Nanobody design against Terrisporobacter thioredoxin

The target was thioredoxin from Terrisporobacter sp., a member of a family of small redox proteins. The binder was a nanobody (VHH) of 116 residues.

Target sequence: MAKILNDSEFYRGIKDVDKLTVIDFFAVWCGPCKMLTPIFESLSKEMITEVTFGKIDIDRSFEIAEAYEIVSVPTMVMFRNGVEVDRIVGFVPKDQIKSKIKAHL

Starting nanobody: QVQLVESGGGLVQPRGSLRLSCAASGFTGRILSMSWYRQAPGKEREMVSTIFILIGLTNYSDSVKGRFTISRDNAKNTVYLHMNSLKPEDTAVYYCNALSRYENPWGQGTQVTVSS

Co-folded model of the target and the binder:
């Protein structure tokens, strides 16, 4: 299950990590975010050995969301070695998410 | 171009103090965090302290809590490591690391030697 991270866990989860990390920036009031949740969970189980998955609630981690210029939800941001390497803005089908992730493996 | 320059290392007696500096330049975006790591001979590099600039959070390894303090100068993009009560076990090369959205550079390191 992809964990909802606090600020400290987020920074520790991306810093010094060579493994690709995908963070779903979401809000509890967001309908499309709710639709993405089961897809994100499915991917997290399918790709557990290759990719680390986590979630950030933008209302709880406002400064992190601002630092990564999250202007709409959901937004999935991909990290390698602490830096952003790609992102997906808005809801997209599972196959598109998986293809984007695989391009960075 | 992105650079991190460490300074302030040297030879110091046990229970002594030292202040390391790391000056950052050439970043194209906000610096999100700055960190100190250290590596003793024959050991793996380890985190010493991190300051998460935008959220005002500091973090310390258990081995340095209460003895070391990380701080920053907002005007200069410079981070300091104030090291007090130094022990021979603190002998290492100390590296500065910075994180922005797209960049995660390392400095070249500064040697700290605590004599026995």

The site on the target took in helical residues (D7, S8, Y11, R12, I14, E63, E66, A67, Y68), loop residues (K15, D16, E69, N81, G82) and strand residues (V83, E84, R87). Numbering runs sequentially along each chain and follows no antibody scheme. All structures and changes in binding described here were computed, not measured. Each variant was built on the best design so far, called the baseline, and compared with it. Every replacement was in the nanobody.

The first variant was L32Y in CDR1, where the leucine lay against target Y68. Predicted binding was weaker, and the starting design remained the baseline. The variant could not be placed reliably on the target, so its contacts were unknown. The larger, more rigid tyrosine may have fitted poorly beside Y68.

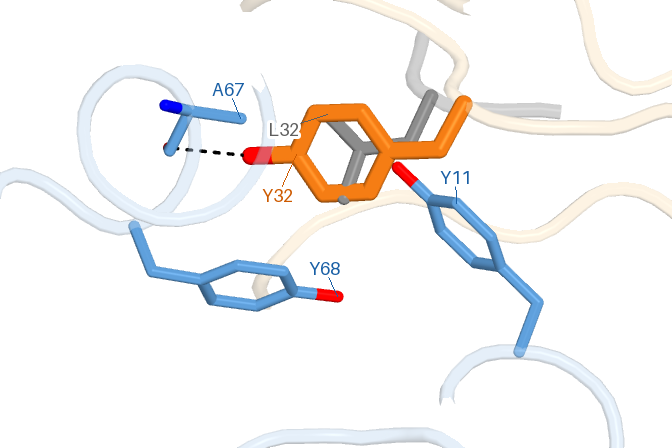
L32Y near target Y11, A67 and Y68, with the old side chain in gray, the new one in orange and target residues in blue. Dashes in these pictures mark polar contacts in a single prediction; some don't hold up in repeat predictions, and the text doesn't count them.

L54D changed a CDR2 leucine that only grazed target E63 and A67. Predicted affinity was higher, and this became the baseline. The aspartate grazed the same residues, so the contacts did not explain the gain, particularly as it brought a negative charge near a glutamate. A largely exposed position may simply have suited a small polar side chain.

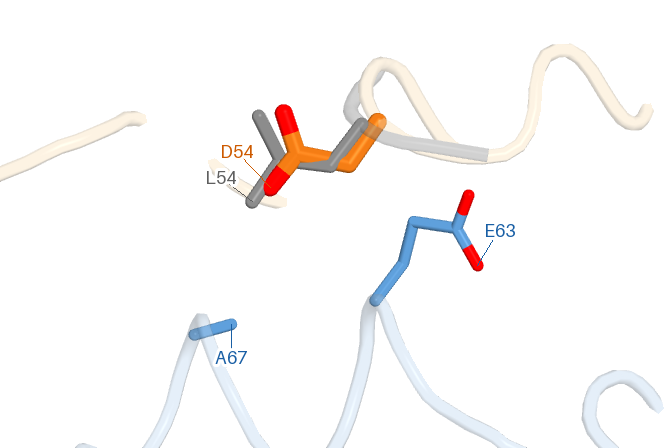
L54D with target E63 and A67.

R101A/N104Y altered two CDR3 residues. R101 rested on target Y68 and E84, formed salt bridges with E69 and E84, and shared a backbone-to-backbone hydrogen bond with E84, although it also lay near the positive R87. N104 hydrogen-bonded to the backbone of target N81. Predicted binding was much weaker, and no dependable pose emerged. Alanine could supply neither the reach nor the charge of arginine, a plausible cause, but N104Y might also have contributed.

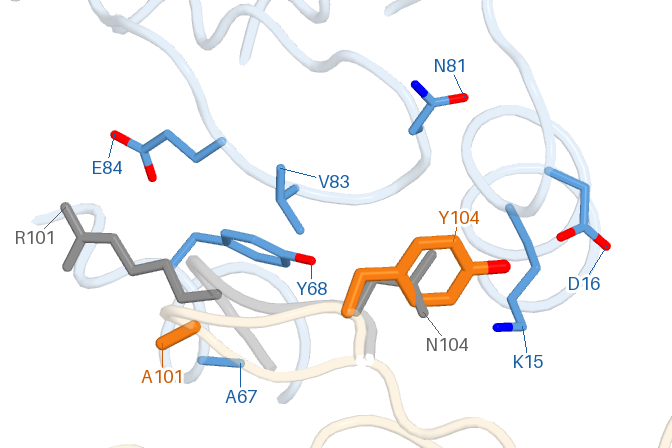
R101A/N104Y laid onto the earlier design's pose, with target K15, D16, A67, Y68, N81, V83 and E84.

L32I/R101N replaced both nanobody residues that leaned on target Y68, including the arginine paired with E69 and E84. Predicted affinity fell sharply, and the binding mode was uncertain. Asparagine is polar but short and neutral, so it could not have kept the salt bridges. The effect of L32I could not be separated from that loss.

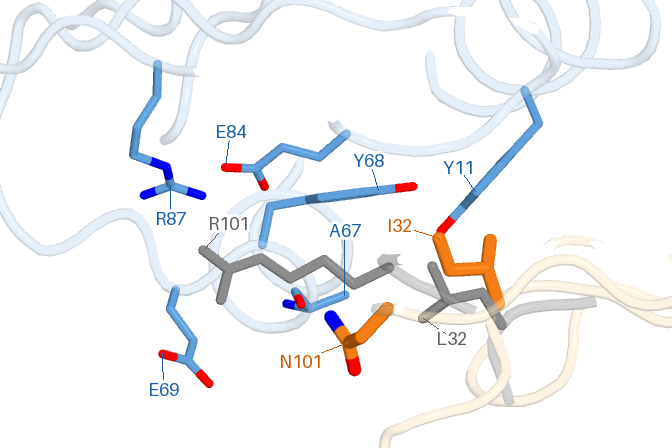
L32I/R101N laid onto the earlier design's pose, with target Y11, A67, Y68, E69, E84 and R87.

In S100F/Y102K, the CDR3 residues on either side of R101 changed. S100 had lightly brushed target G82 and V83, while Y102 had packed against E84. This variant had far weaker predicted binding and no trustworthy pose. A lysine near E84 might look attractive, but it came at the cost of a flat ring, and phenylalanine may have crowded position 100. Either replacement could have been responsible.

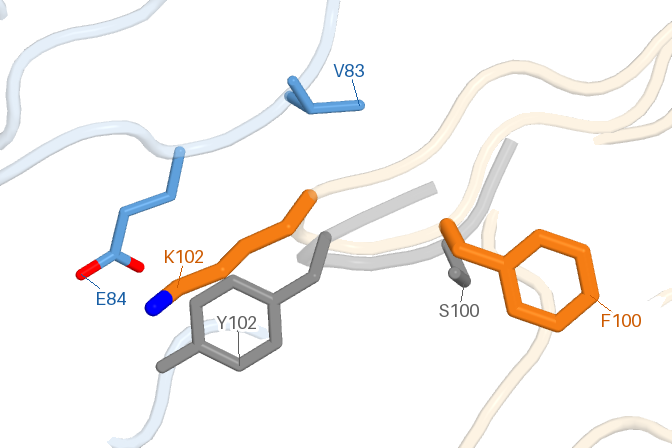
S100F/Y102K laid onto the earlier design's pose, with target V83 and E84.

F52L/R101T exchanged the CDR2 phenylalanine that lay on target Y11, together with the arginine that bridged E69 and E84. Predicted affinity was much lower, with the nanobody's placement unresolved. The pair removed an aromatic contact in one part of the site and a positive charge in another, and both losses may have mattered.

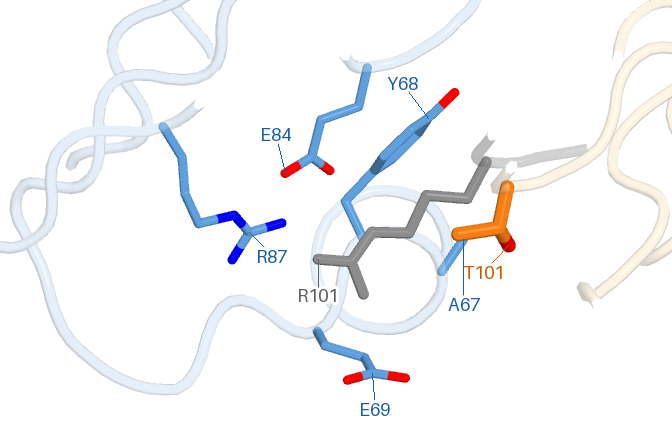
R101T laid onto the earlier design's pose, with target A67, Y68, E69, E84 and R87.

S33I/Y102F combined a change in CDR1, where the serine had scarcely reached target K15, with removal of the hydroxyl from the CDR3 ring on E84. Predicted binding was stronger, and both replacements entered the baseline. I33 packed against target Y11 and K15, F102 stayed on E84, and nanobody L32 gained contact with A67. Meanwhile, nanobody Y37, I55 and L57 lost their packing on target D16, Y11 and S8, respectively. The isoleucine plausibly helped by covering the Y11 ring and the hydrocarbon part of K15, though neither replacement was tried alone.

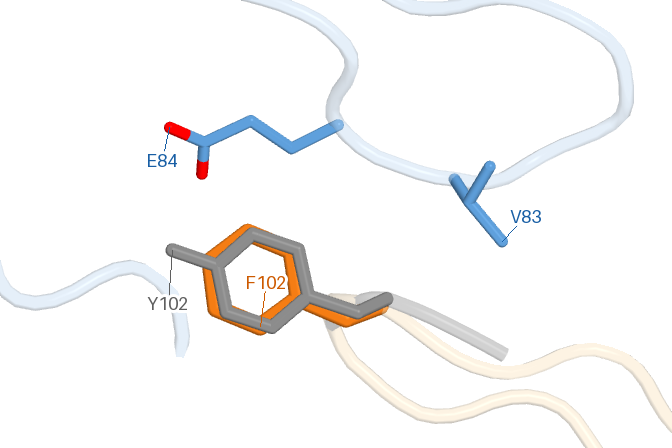
Y102F with target V83 and E84.

Next came D54Y/N104I. In the baseline, D54 now rested against target E63, and N104 still bonded to the N81 backbone. Predicted affinity dropped steeply. Y54 made only glancing contact with E63 and A67, and I104 lay on G82 and V83 with no bond to N81. The hydrogen bond from nanobody framework residue Y37 to target D16 also disappeared. The new nonpolar contact apparently did not make up for the lost polar ones, although the cost could not be assigned to one replacement.

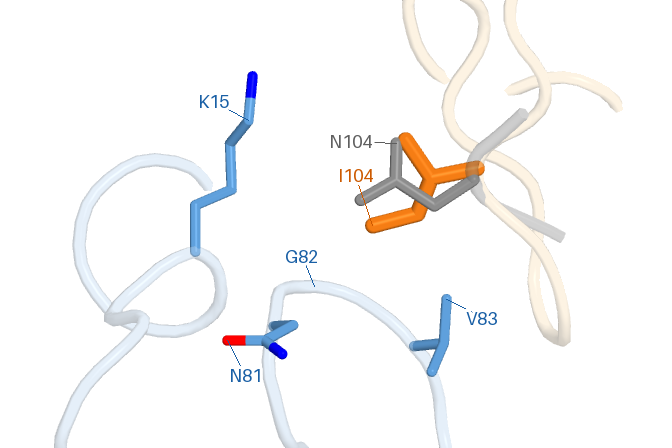
N104I with target K15, N81, G82 and V83.

R101Y, on its own, put an aromatic ring in place of the arginine that lay on target Y68 and paired with E69 and E84. Predicted binding was far weaker, and no reliable complex was obtained. Because nothing else changed, the loss belonged to this position. Tyrosine offered bulk and a hydroxyl, but probably could not substitute for a positive charge between acidic side chains.

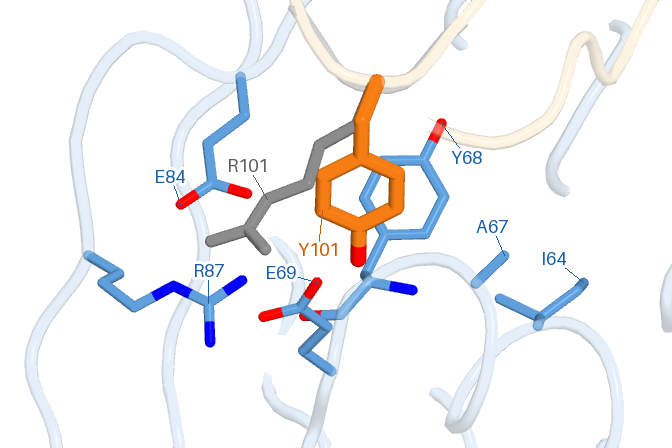
R101Y laid onto the earlier design's pose, with target I64, A67, Y68, E69, E84 and R87.

R101N was then made singly, placing an amide where arginine had reached target E69 and E84. The result was much lower predicted affinity and an uncertain pose. Asparagine thus did the damage without L32I, suggesting that a short hydrogen-bonding group was not enough here.

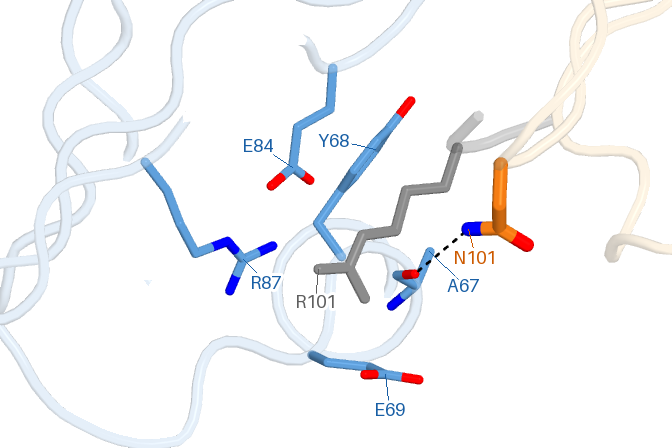
R101N with target A67, Y68, E69, E84 and R87.

F102H swapped the CDR3 phenyl ring that lay against target E84 for an imidazole. Predicted binding weakened greatly, and the variant had no convincing placement. Both tyrosine and phenylalanine had been accommodated here, so the smaller, more polar histidine ring may have given too little surface to cover the E84 side chain or support the loop.

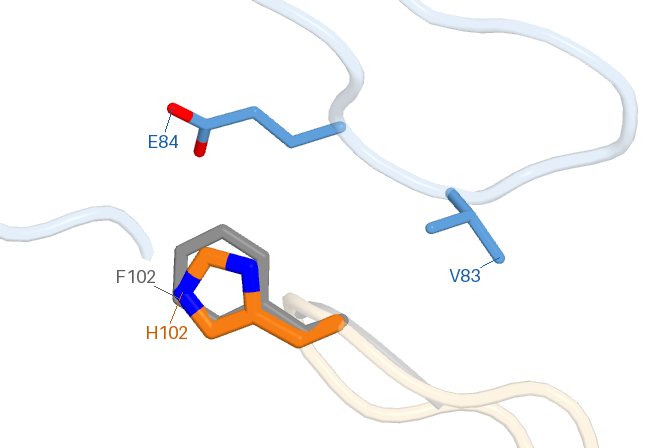
F102H with target V83 and E84.

F52Y/N59S made two modest changes in CDR2, where F52 packed on target Y11 and N59 just reached R12. Predicted affinity rose, and the pair was carried into the baseline. Y52 kept the contact with Y11, S59 had no persistent contact with the target, and nanobody I55 regained its packing on Y11. Fuller coverage of that ring may explain the gain, but the two replacements were not separated.

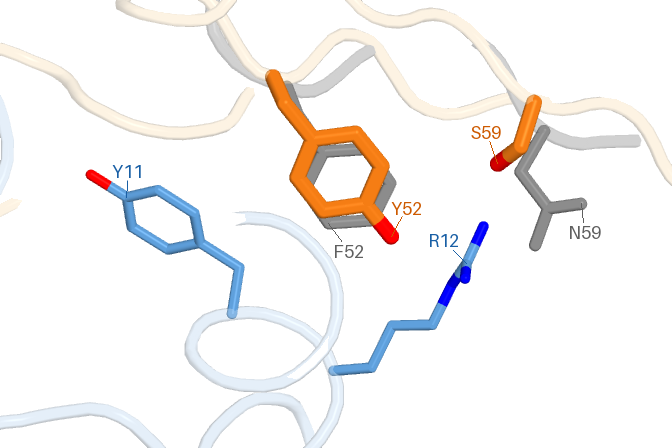
F52Y/N59S with target Y11 and R12.

R101L put a purely nonpolar side chain in place of the arginine that packed on target Y68 and formed salt bridges with E69 and E84. Predicted binding was much weaker, with no well-defined pose. Leucine could in principle mimic part of the arginine's hydrocarbon stem, so the result again pointed to a need for its full length and charged tip.

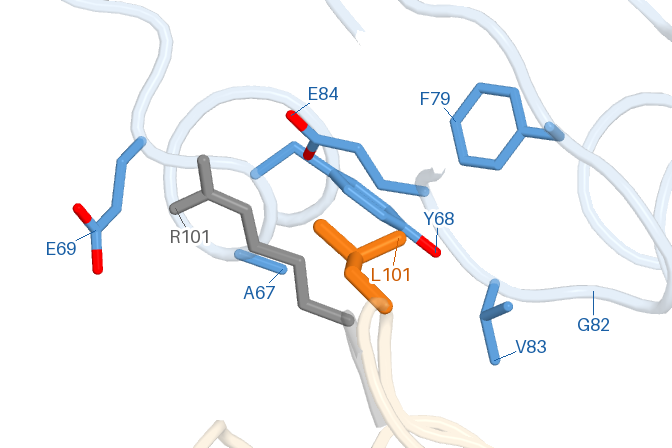
R101L laid onto the earlier design's pose, with target A67, Y68, E69, F79, G82, V83 and E84.

S35G/F102M changed a CDR1 serine in marginal contact with target K15 and the CDR3 ring on E84. Predicted affinity was lower, and the baseline was kept. G35 made no lasting target contact, while M102 still packed on E84. Nanobody Y37 gained a hydrogen bond to target K15 and packing on D16, and nanobody L99 also came to rest on K15. These added contacts did not account for the decline. Glycine may have loosened the strand, or flexible methionine may have been a poorer fit than a rigid ring.

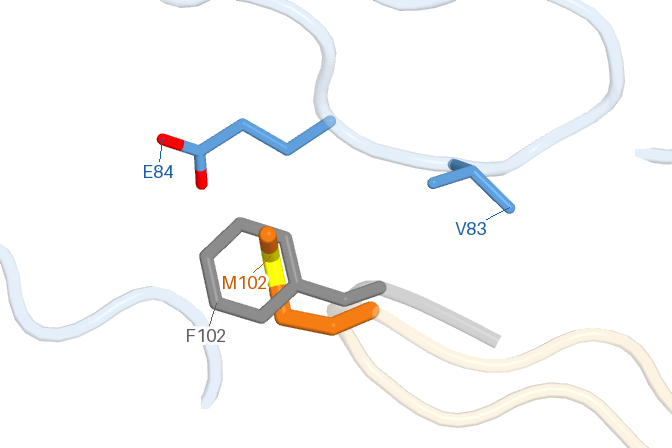
F102M with target V83 and E84.

D54R/S100Y reversed the charge of the CDR2 residue lying on target E63 and enlarged the CDR3 serine that skimmed G82 and V83. Predicted binding was far weaker, and the pose could not be established. Any attraction between R54 and E63 evidently did not rescue the pair. As with S100F, a large ring at position 100 may have disturbed the loop, though this was never tested alone.

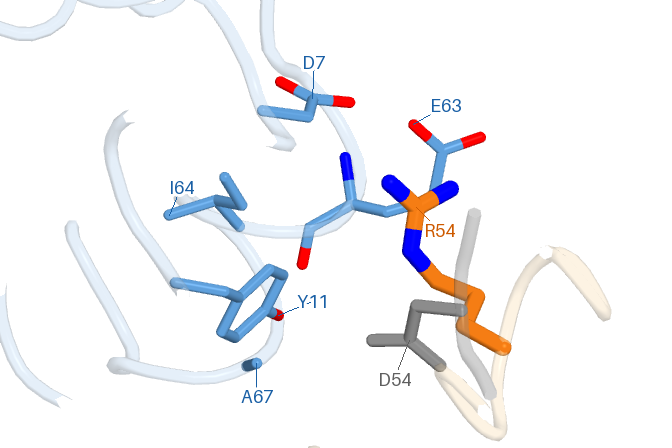
D54R laid onto the earlier design's pose, with target D7, Y11, E63, I64 and A67.

R101Y/E103Y replaced the arginine bridging target E69 and E84 and a CDR3 glutamate that made only slight contact with V83. Predicted affinity was much lower, again without a credible pose. R101Y alone had already caused a large loss in an earlier baseline, so this showed little about E103Y except that it did not compensate.

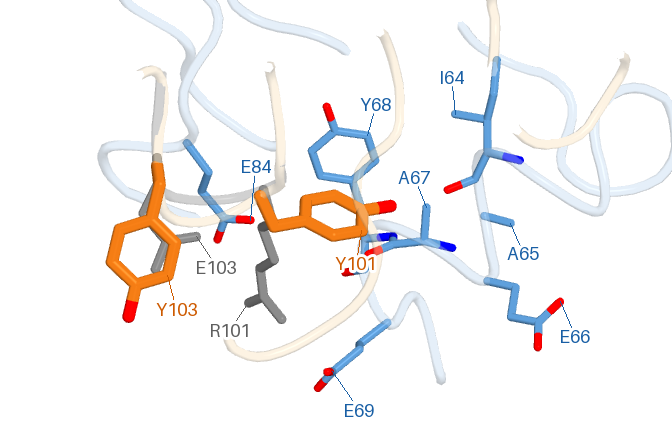
R101Y/E103Y laid onto the earlier design's pose, with target I64, A65, E66, A67, Y68, E69 and E84.

The best design overall was S33I/F52Y/L54D/N59S/Y102F. Its predicted binding was much stronger than that of the starting nanobody, and its interface was modelled with moderate confidence.

Final nanobody: QVQLVESGGGLVQPRGSLRLSCAASGFTGRILIMSWYRQAPGKEREMVSTIYIDIGLTSYSDSVKGRFTISRDNAKNTVYLHMNSLKPEDTAVYYCNALSRFENPWGQGTQVTVSS

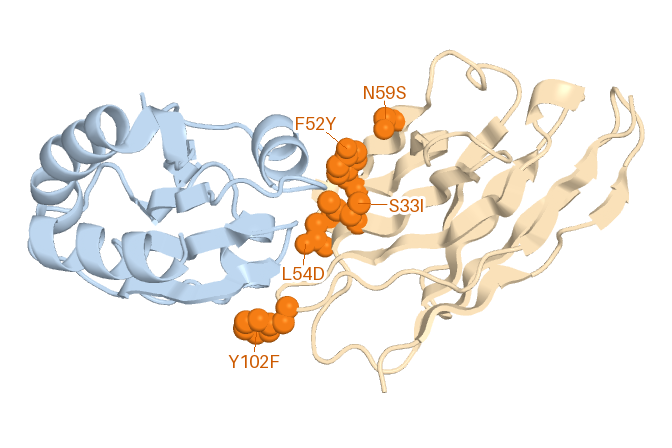
The whole final complex, with the target in pale blue, the nanobody in pale orange and the side chains that differ from the start as orange spheres.

Against this target, the predictions favored above all an arginine at nanobody position 101, lying on target Y68 and pairing with E69 and E84. Every replacement tried there was uncharged and came with a large predicted loss. Beside it, they favored phenylalanine or tyrosine at 102 to cover target E84. On the helical side, the preferred design surrounded target Y11 with nonpolar and aromatic side chains from nanobody L32, I33, Y52 and I55, and had aspartate rather than leucine at 54.

Polar contacts completed the modelled interface: nanobody Y37 with target D16, N97 with K15, N104 with the N81 backbone, and R30 with E66 and the E63 backbone. None of these was tested in isolation. The predictions argued against giving up R101, or placing histidine at 102 or tyrosine at 32. Less firmly, because they appeared only in pairs, they disfavored bulky residues at 54, 100 and 104, and lysine or methionine at 102.